Mutating an antibody Fv against a bacterial putative cold shock protein A

Target, putative cold shock protein A: MERGVVKWFDEEKGYGFVQSDVQSKDFFVHRSNVEDIEGVLEKGQRVEFEIGEGKRGPMAINVRSLQEEQA

Starting Fv, numbered sequentially along each chain: VH: QVQLQQSGPEVVKPGASVKMSCKASGYNFKRRYMHWVRQKPGQGLDWIGYINLRNGDTDYDEKFKGKATLTSDTSTSTAYMELSSLRSEDTAVYYCARVEYSRDGPGFFEYWGQGTLVTVSS VL: DIVMTQSPDSLAVSLGERVTMNCKSSQSLYNIYLDQYDLAWYQQKPGQSPKLLIYWYKIRNSGVPDRFSGSGSGTDFTLTISSVQAEDVAVYYCQQNYEGYTFGGGTKLEIK

Predicted starting complex, target first:
């Protein structure tokens, strides 16, 4: 389970990138892998996610809002 | 169901300004962009810009910077476009338009208002 | 800015004929993230707002008849109507959203 921040997300095309807290690599995310009910991410949103295999390499899957941000 | 209802036609003199509206209905539209498109009589479609109905962020095609100003009222799900310093070549139908977010996500304008005709007569 | 060029400007065909119209972009519209092209086709009948026909260059929108199809790659795209019907009289526009939002000049379809 990785933690990070949404670097950018194109709501109209349904994809973007999340920046890992610990890795030096950004991970692609498609809205089909966003578990929030609206399927939308915003720049700066804190998330947790898993690294899965995508067509073009590792990508973020099971992406959801990180509730620990409020602590 | 998404519906976009635009304000009625306007007839104005050169140099005037006009402000038109586009009222969106549908729960999720407060988090979506509203786009605006111009169509001059007998001509094609020109993208003007968008506004994010949630936070008010805007972006404009270069040729409309200083001409068009996009605003919104999130409490009524209404987007506005003001056109300033109108000239006869600004006579056109002005549409609001929105993207549909389905599982395949078209990323393109599924919903269009009926258009607002602005006539600038000398 | 990406320039979208449509051809021909207009064409007239008989009912039931096959029609193709072309759209060319000034640069590639390939979306590496989606493995698709950032191109759509719209139909605008006289006195009406545009209607989305084809998105992601080849996917028919809901309710669009089978006779409409899109194809292409890179910078060259085609809208095909396999058997033209009377209700297909319209102007057809291509549009890119790869960088900005630019429409082509349109192709007017008439029945002769």
């Amino acid at each position: 389970m990785e933690r990070g921040v949404v670097k950018w997300f194109d709501e109209e095309k349904g994809y973007g990138f999340v920046q890992s807290d610990v890795q030096s690599k950004d991970f692609f995310v498609h809205r089909s892998n966003v578990e929030d009910i609206e399927g939308v991410l915003e720049k700066g949103q804190r998330v947790e996610f898993e690294i899965g295999e995508g067509k073009r390499g590792p990508m973020a899957i099971n992406v959801r809002s990180l509730q620990e941000e409020q602590a | 169901q998404v519906q976009l209802q635009q304000s009625g036609p306007e007839v104005v003199k050169p140099g005037a300004s006009v402000k038109m509206s586009c009222k969106a209905s549908g729960y999720n539209f407060k988090r979506r962009y509203m786009h605006w498109v111009r169509q001059k009589p007998g001509q094609g479609l020109d993208w003007i810009g968008y506004i994010n109905l949630r936070n008010g962020d805007t972006d404009y095609d270069e040729k409309f910077k200083g001409k068009a100003t996009l605003t919104s009222d999130t409490s009524t799900s209404t987007a506005y476009m003001e056109l300033s310093s109108l000239r006869s070549e600004d006579t056109a139908v002005y549409y609001c338009a929105r993207v549909e977010y389905s599982r395949d996500g078209p990323g393109f304008f599924e919903y269009w208002g009926q258009g607002t005709l602005v006539t600038v007569s000398s | 800015d990406i320039v979208m060029t449509q051809s021909p400007d207009s064409l007239a065909v008989s009912l039931g004929e096959r029609v193709t119209m072309n759209c060319k972009s000034s640069q590639s519209l390939y979306n590496i993230y989606l493995d698709q092209y950032d191109l759509a086709w719209y139909q605008q009948k006289p006195g009406q707002s545009p209607k989305l026909l084809i998105y992601w260059y080849k996917i028919r929108n809901s309710g669009v008849p089978d006779r409409f199809s899109g194809s292409g790659s890179g910078t060259d795209f085609t809208l095909t109507i396999s058997s033209v019907q009377a209700e297909d009289v319209a102007v057809y526009y291509c549009q890119q959203n790869y960088e900005g939002y630019t429409f082509g000049g349109g192709t007017k379809l008439e029945i002769k």

Nothing here is measured in a lab: every structure and outcome is a computed prediction.

1. In terms of predicted binding, light I32F with light Y33W makes the Fv superior to the starting design, so this mutant becomes the incumbent. In CDR-L1, F32 keeps isoleucine's packing and backbone hydrogen bond with target R56. W33 still covers target Y15, F17 and F28 and also reaches R56, against which light D35 now packs too. Larger rings plausibly suit this aromatic face and neighboring arginine, though neither mutation can be credited separately.

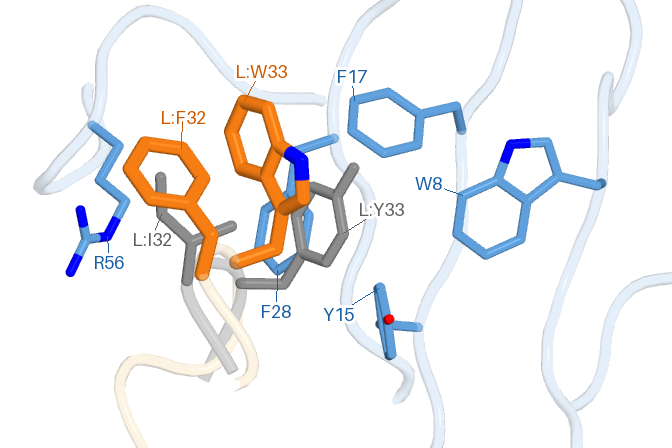
Light Y33W and I32F by target W8, Y15, F17, F28 and R56, with old side chains gray, new ones orange and target residues blue. Dashes in these pictures mark polar contacts in a single prediction; a bond that most other predictions lack is treated as absent in the text.

2. Predicted affinity for heavy R103D: severely compromised, so the incumbent stays. This CDR-H3 arginine hydrogen bonds to the backbone of target S32, V34 and D36, whereas the mutant cannot be placed reliably on the target. Aspartate is short, cannot donate those bonds, and may be repelled by the acidic residues there.

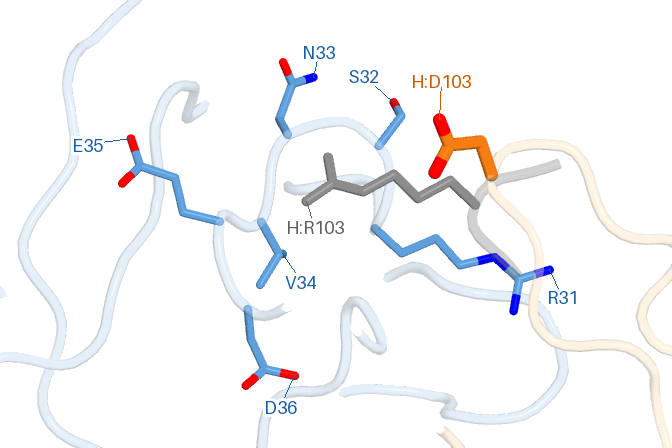
Heavy R103D, laid onto the earlier design's pose, beside target R31 through D36.

3. Following light L34Y, the target is expected to be bound far worse than by the incumbent, and the mutation is dropped. The CDR-L1 leucine rests against target Y15. With tyrosine, no convincing binding arrangement emerges, so I can only infer that this spot is particular about side-chain shape.

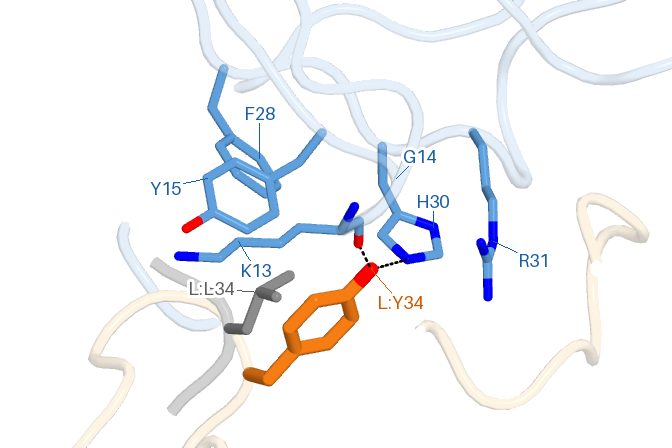
Light L34Y near target K13, Y15, F28 and H30.

4. Light L34V with light N97Q is predicted to leave the Fv far inferior to the incumbent, which stays. Originally L34 contacts target Y15, and N97 in CDR-L3 makes a backbone hydrogen bond to target K13. The mutant's position on the target is too uncertain to read contacts from, and either mutation could be responsible.

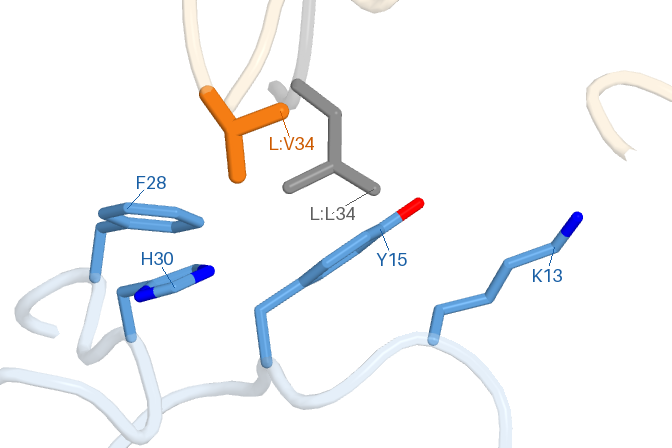
Light L34V with target K13, Y15, F28 and H30.

5. Modelled affinity for heavy Y33K: improved, giving a new incumbent. The CDR-H1 tyrosine only grazes target E11 and E12, while lysine lies against both. Light Y98 gains a backbone hydrogen bond to target K13, although heavy H35 stops packing against E12. A flexible, positive side chain probably suits the two glutamates, even though no salt bridge appears.

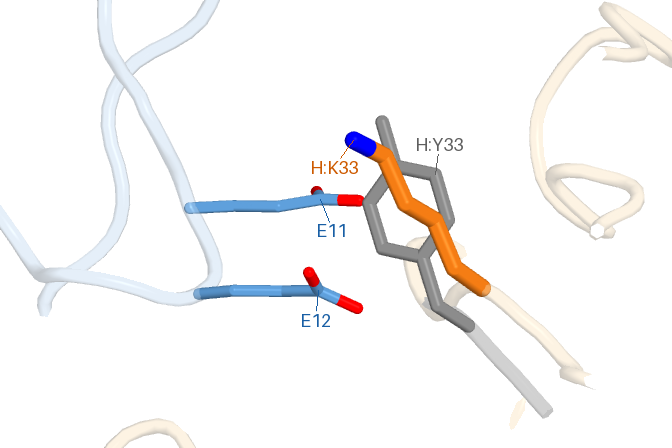
Heavy Y33K beside target E11 and E12.

6. With heavy Y101S, light F32R and light Y101D, the target should be bound worse than by the incumbent, by prediction, so none is kept. Heavy Y101 lies against target E11 and E12, but serine merely brushes E11. Light R32 keeps the backbone bond to target R56 but loses the packing. Light D101 gives up tyrosine's hydrogen bond to E12. Light W33 also loses R56, and light Y98 its bond to K13. Stripping out three rings while introducing like charges could explain the decline.

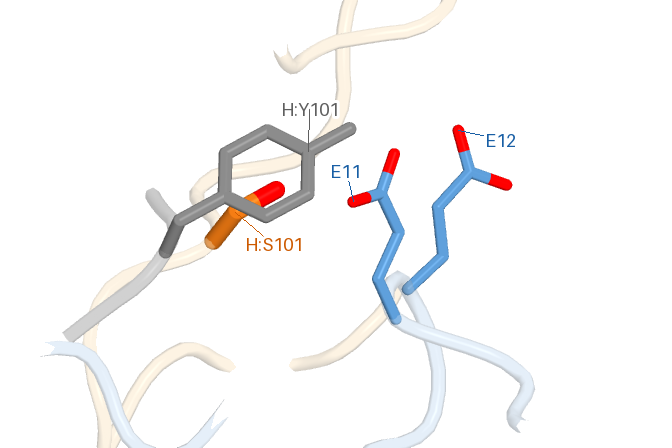
Heavy Y101S next to target E11 and E12.

7. For predicted binding, heavy R54Y leaves the Fv about on par with the incumbent and is not adopted. The CDR-H2 arginine both packs and forms a salt bridge with target E42, and tyrosine retains only the packing. That charge pair seems dispensable, as exposed salt bridges often are.

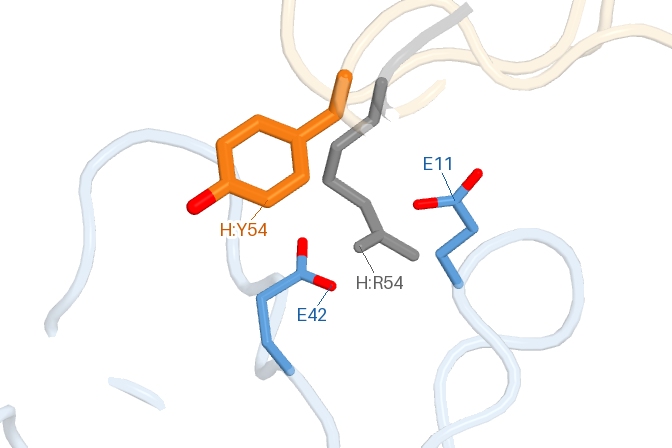
Heavy R54Y near target E11 and E42.

8. Computed affinity for heavy R54Y, light Q36R and light D38E together: improved, and all three enter the incumbent. Y54 now has no lasting contact with target E42. In CDR-L1, R36 just reaches target K13, where glutamine contacted nothing consistently, and E38 packs against K13 in place of aspartate's salt bridge. Heavy R103 loses its bond to the target V34 backbone. Since R54Y alone changes little, the light mutations probably contribute, but the contacts don't explain the gain.

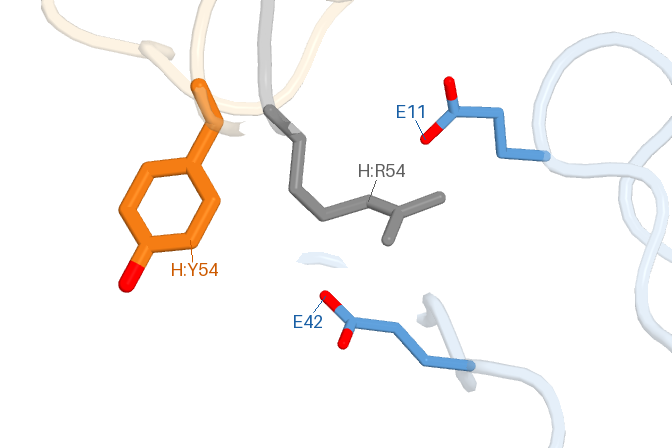
Heavy R54Y in this mutant, with target E11 and E42.

9. Following heavy F29E, light L34R and light N97A, predicted binding is far worse than the incumbent's, and the set is discarded. R34 keeps target Y15 but trades leucine's contact with F28 for packing on K13 and a hydrogen bond to its backbone. A97 preserves its backbone bond to K13, while light Y98 loses its own. Heavy position 29 has no consistent target contact either way, but a charge at this usually buried position might disturb CDR-H1.

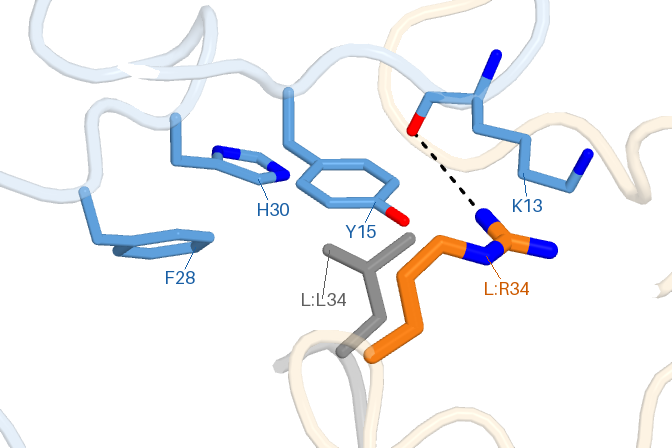
Light L34R among target K13, Y15, F28 and H30.

10. Heavy S102T presumably makes the Fv about equal to the incumbent in modelled binding, so serine stays. Both residues make a backbone hydrogen bond from CDR-H3 to target R31, which an extra methyl need not disturb. Light D35 gains a salt bridge to target K55 without evident benefit.

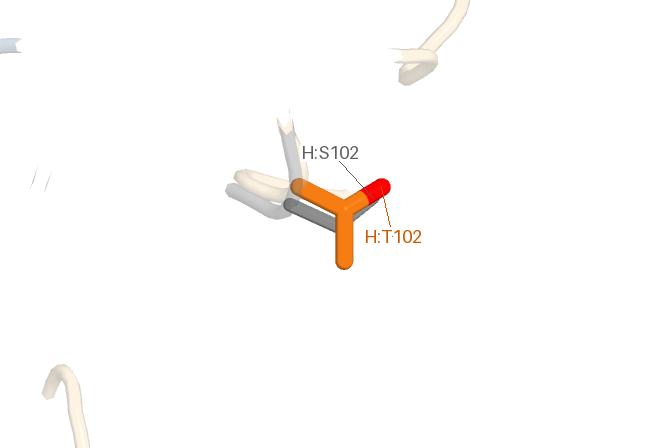
Heavy S102T, with no target residue close enough to draw.

11. Expected affinity for heavy Y101R, heavy R103Y and light E38I: severely compromised, leaving the incumbent in place. R101 loses tyrosine's hold on target E11 and E12, so positive charge apparently isn't sufficient there. Light I38 loses target K13, and light W33 comes off Y15. Where arginine only skims target R31, Y103 makes a backbone hydrogen bond to it and packs against S32. Heavy H35 also regains packing on E12, but the losses seem to dominate.

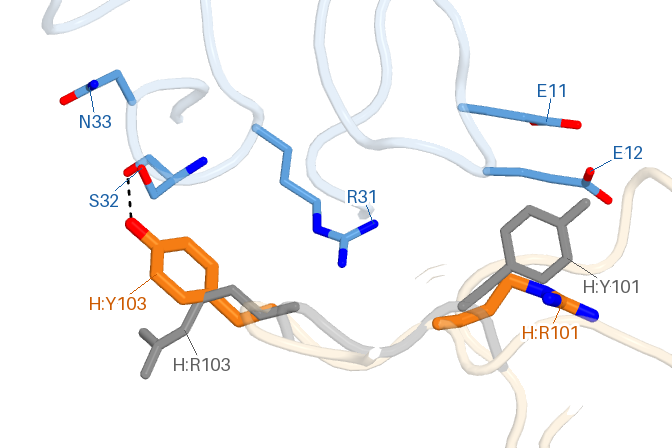
Heavy Y101R and R103Y with target E11, E12, R31, S32 and N33.

12. After light F32L, L34F and D35E, the target is predicted to be bound far worse than by the incumbent, so all are dropped. L32 still packs against target R56 but loses the backbone bond. F34 adds target H30 to Y15 and F28. E35 keeps the R56 salt bridge, adds one to K55 and shifts its packing there. Heavy R103 gains target S32, while light E38 loses K13. These mixed changes don't explain so large a fall.

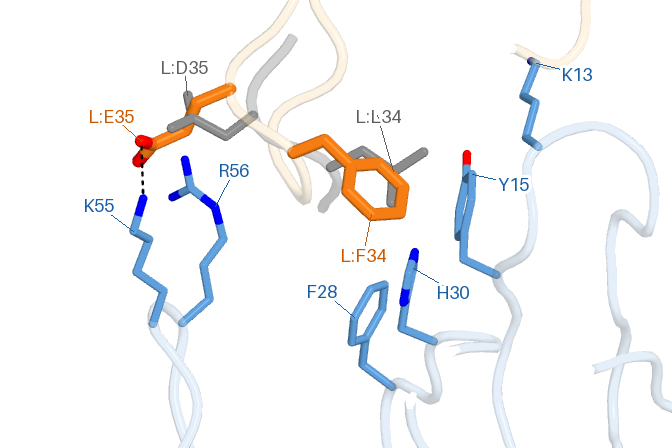
Light L34F and D35E by target K13, Y15, F28, H30, K55 and R56.

13. Heavy S102T with light I59K puts the Fv roughly level with the incumbent in predicted binding, and neither is kept. T102 again preserves the backbone bond to target R31. Position 59 in CDR-L2 makes no sustained target contact as isoleucine or lysine, which probably explains the tolerance.

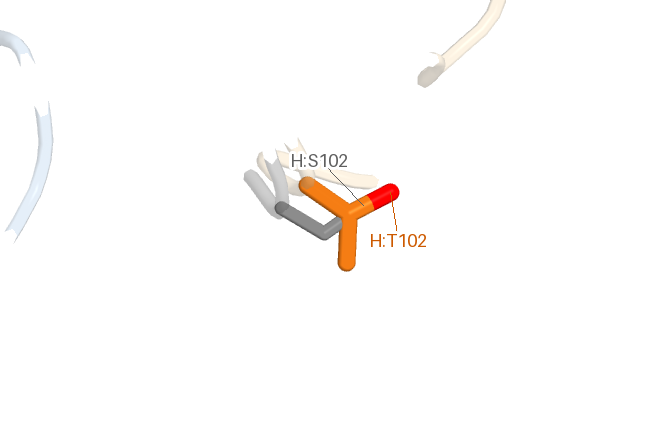
Heavy S102T in this mutant, with no target residue near enough to show.

14. Predicted affinity for heavy F29I, heavy R31S and light L34V: compromised, so the incumbent holds. Heavy position 29 stays out of contact. S31 gives up arginine's salt bridge to target E42, although heavy R32 picks one up and packs against E11. The shorter V34 keeps target Y15, where light N31 also gains packing, but misses F28. Thinner coverage of the aromatic face is one possible cause.

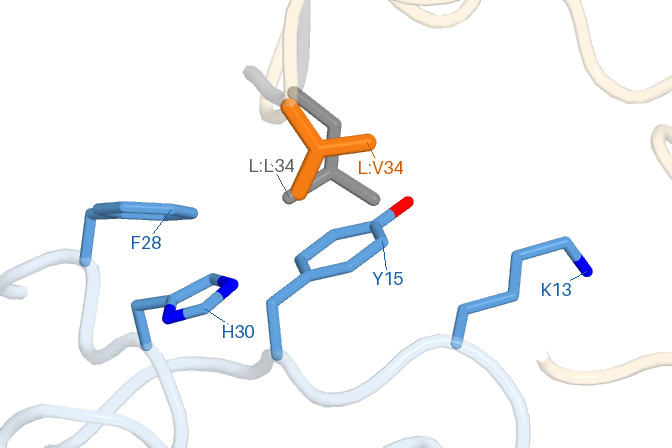
Light L34V in this mutant, beside target K13, Y15, F28 and H30.

15. Following heavy R103H, light N31V and light W33Q, expected binding is worse than the incumbent's, and the mutant is set aside. Q33 retains only target F28, losing Y15, F17 and R56. V31 replaces asparagine's hydrogen bond to Y15 with packing, and H103 stays marginal, like the arginine. Light L34 gains target H30, and K13 packs against light N97 instead of light E38. Losing tryptophan's broad ring is my main suspect, though it isn't isolated.

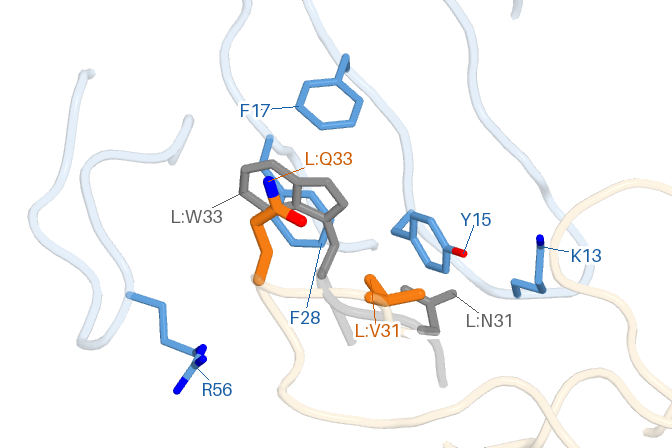
Light W33Q and N31V with target K13, Y15, F17, F28 and R56.

The best design is mutant 8, carrying heavy Y33K and R54Y plus light I32F, Y33W, Q36R and D38E. It is predicted to bind far better than the start, with moderate confidence in the modelled interface.

Its sequence: VH: QVQLQQSGPEVVKPGASVKMSCKASGYNFKRRKMHWVRQKPGQGLDWIGYINLYNGDTDYDEKFKGKATLTSDTSTSTAYMELSSLRSEDTAVYYCARVEYSRDGPGFFEYWGQGTLVTVSS VL: DIVMTQSPDSLAVSLGERVTMNCKSSQSLYNFWLDRYELAWYQQKPGQSPKLLIYWYKIRNSGVPDRFSGSGSGTDFTLTISSVQAEDVAVYYCQQNYEGYTFGGGTKLEIK

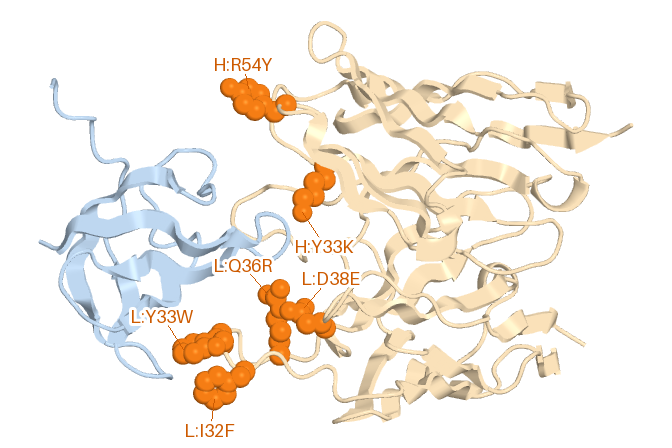
The whole final complex, target pale blue and binder pale orange, with side chains that differ from the start as orange spheres.

The predictions favor a CDR-L1 that covers target Y15, F17, F28 and R56: aromatics at light 32 and 33, leucine at 34, and hydrogen bonding or charge pairing from light Y30, N31 and D35. Target K13 is met by light E38 and backbone bonds from light N97 and Y98. Around target E11 and E12, they favor lysine at heavy 33, packing from heavy V99 and Y101, and hydrogen bonds from heavy H35 and light Y101. Heavy R31 and R32 pair with target E42 and E38, respectively.

Heavy 54, heavy 102 and light 59 tolerate the substitutions tried. The predictions argue against aspartate at heavy 103 and against replacing light L34 or the interface aromatics, although most of that evidence comes from combined mutations.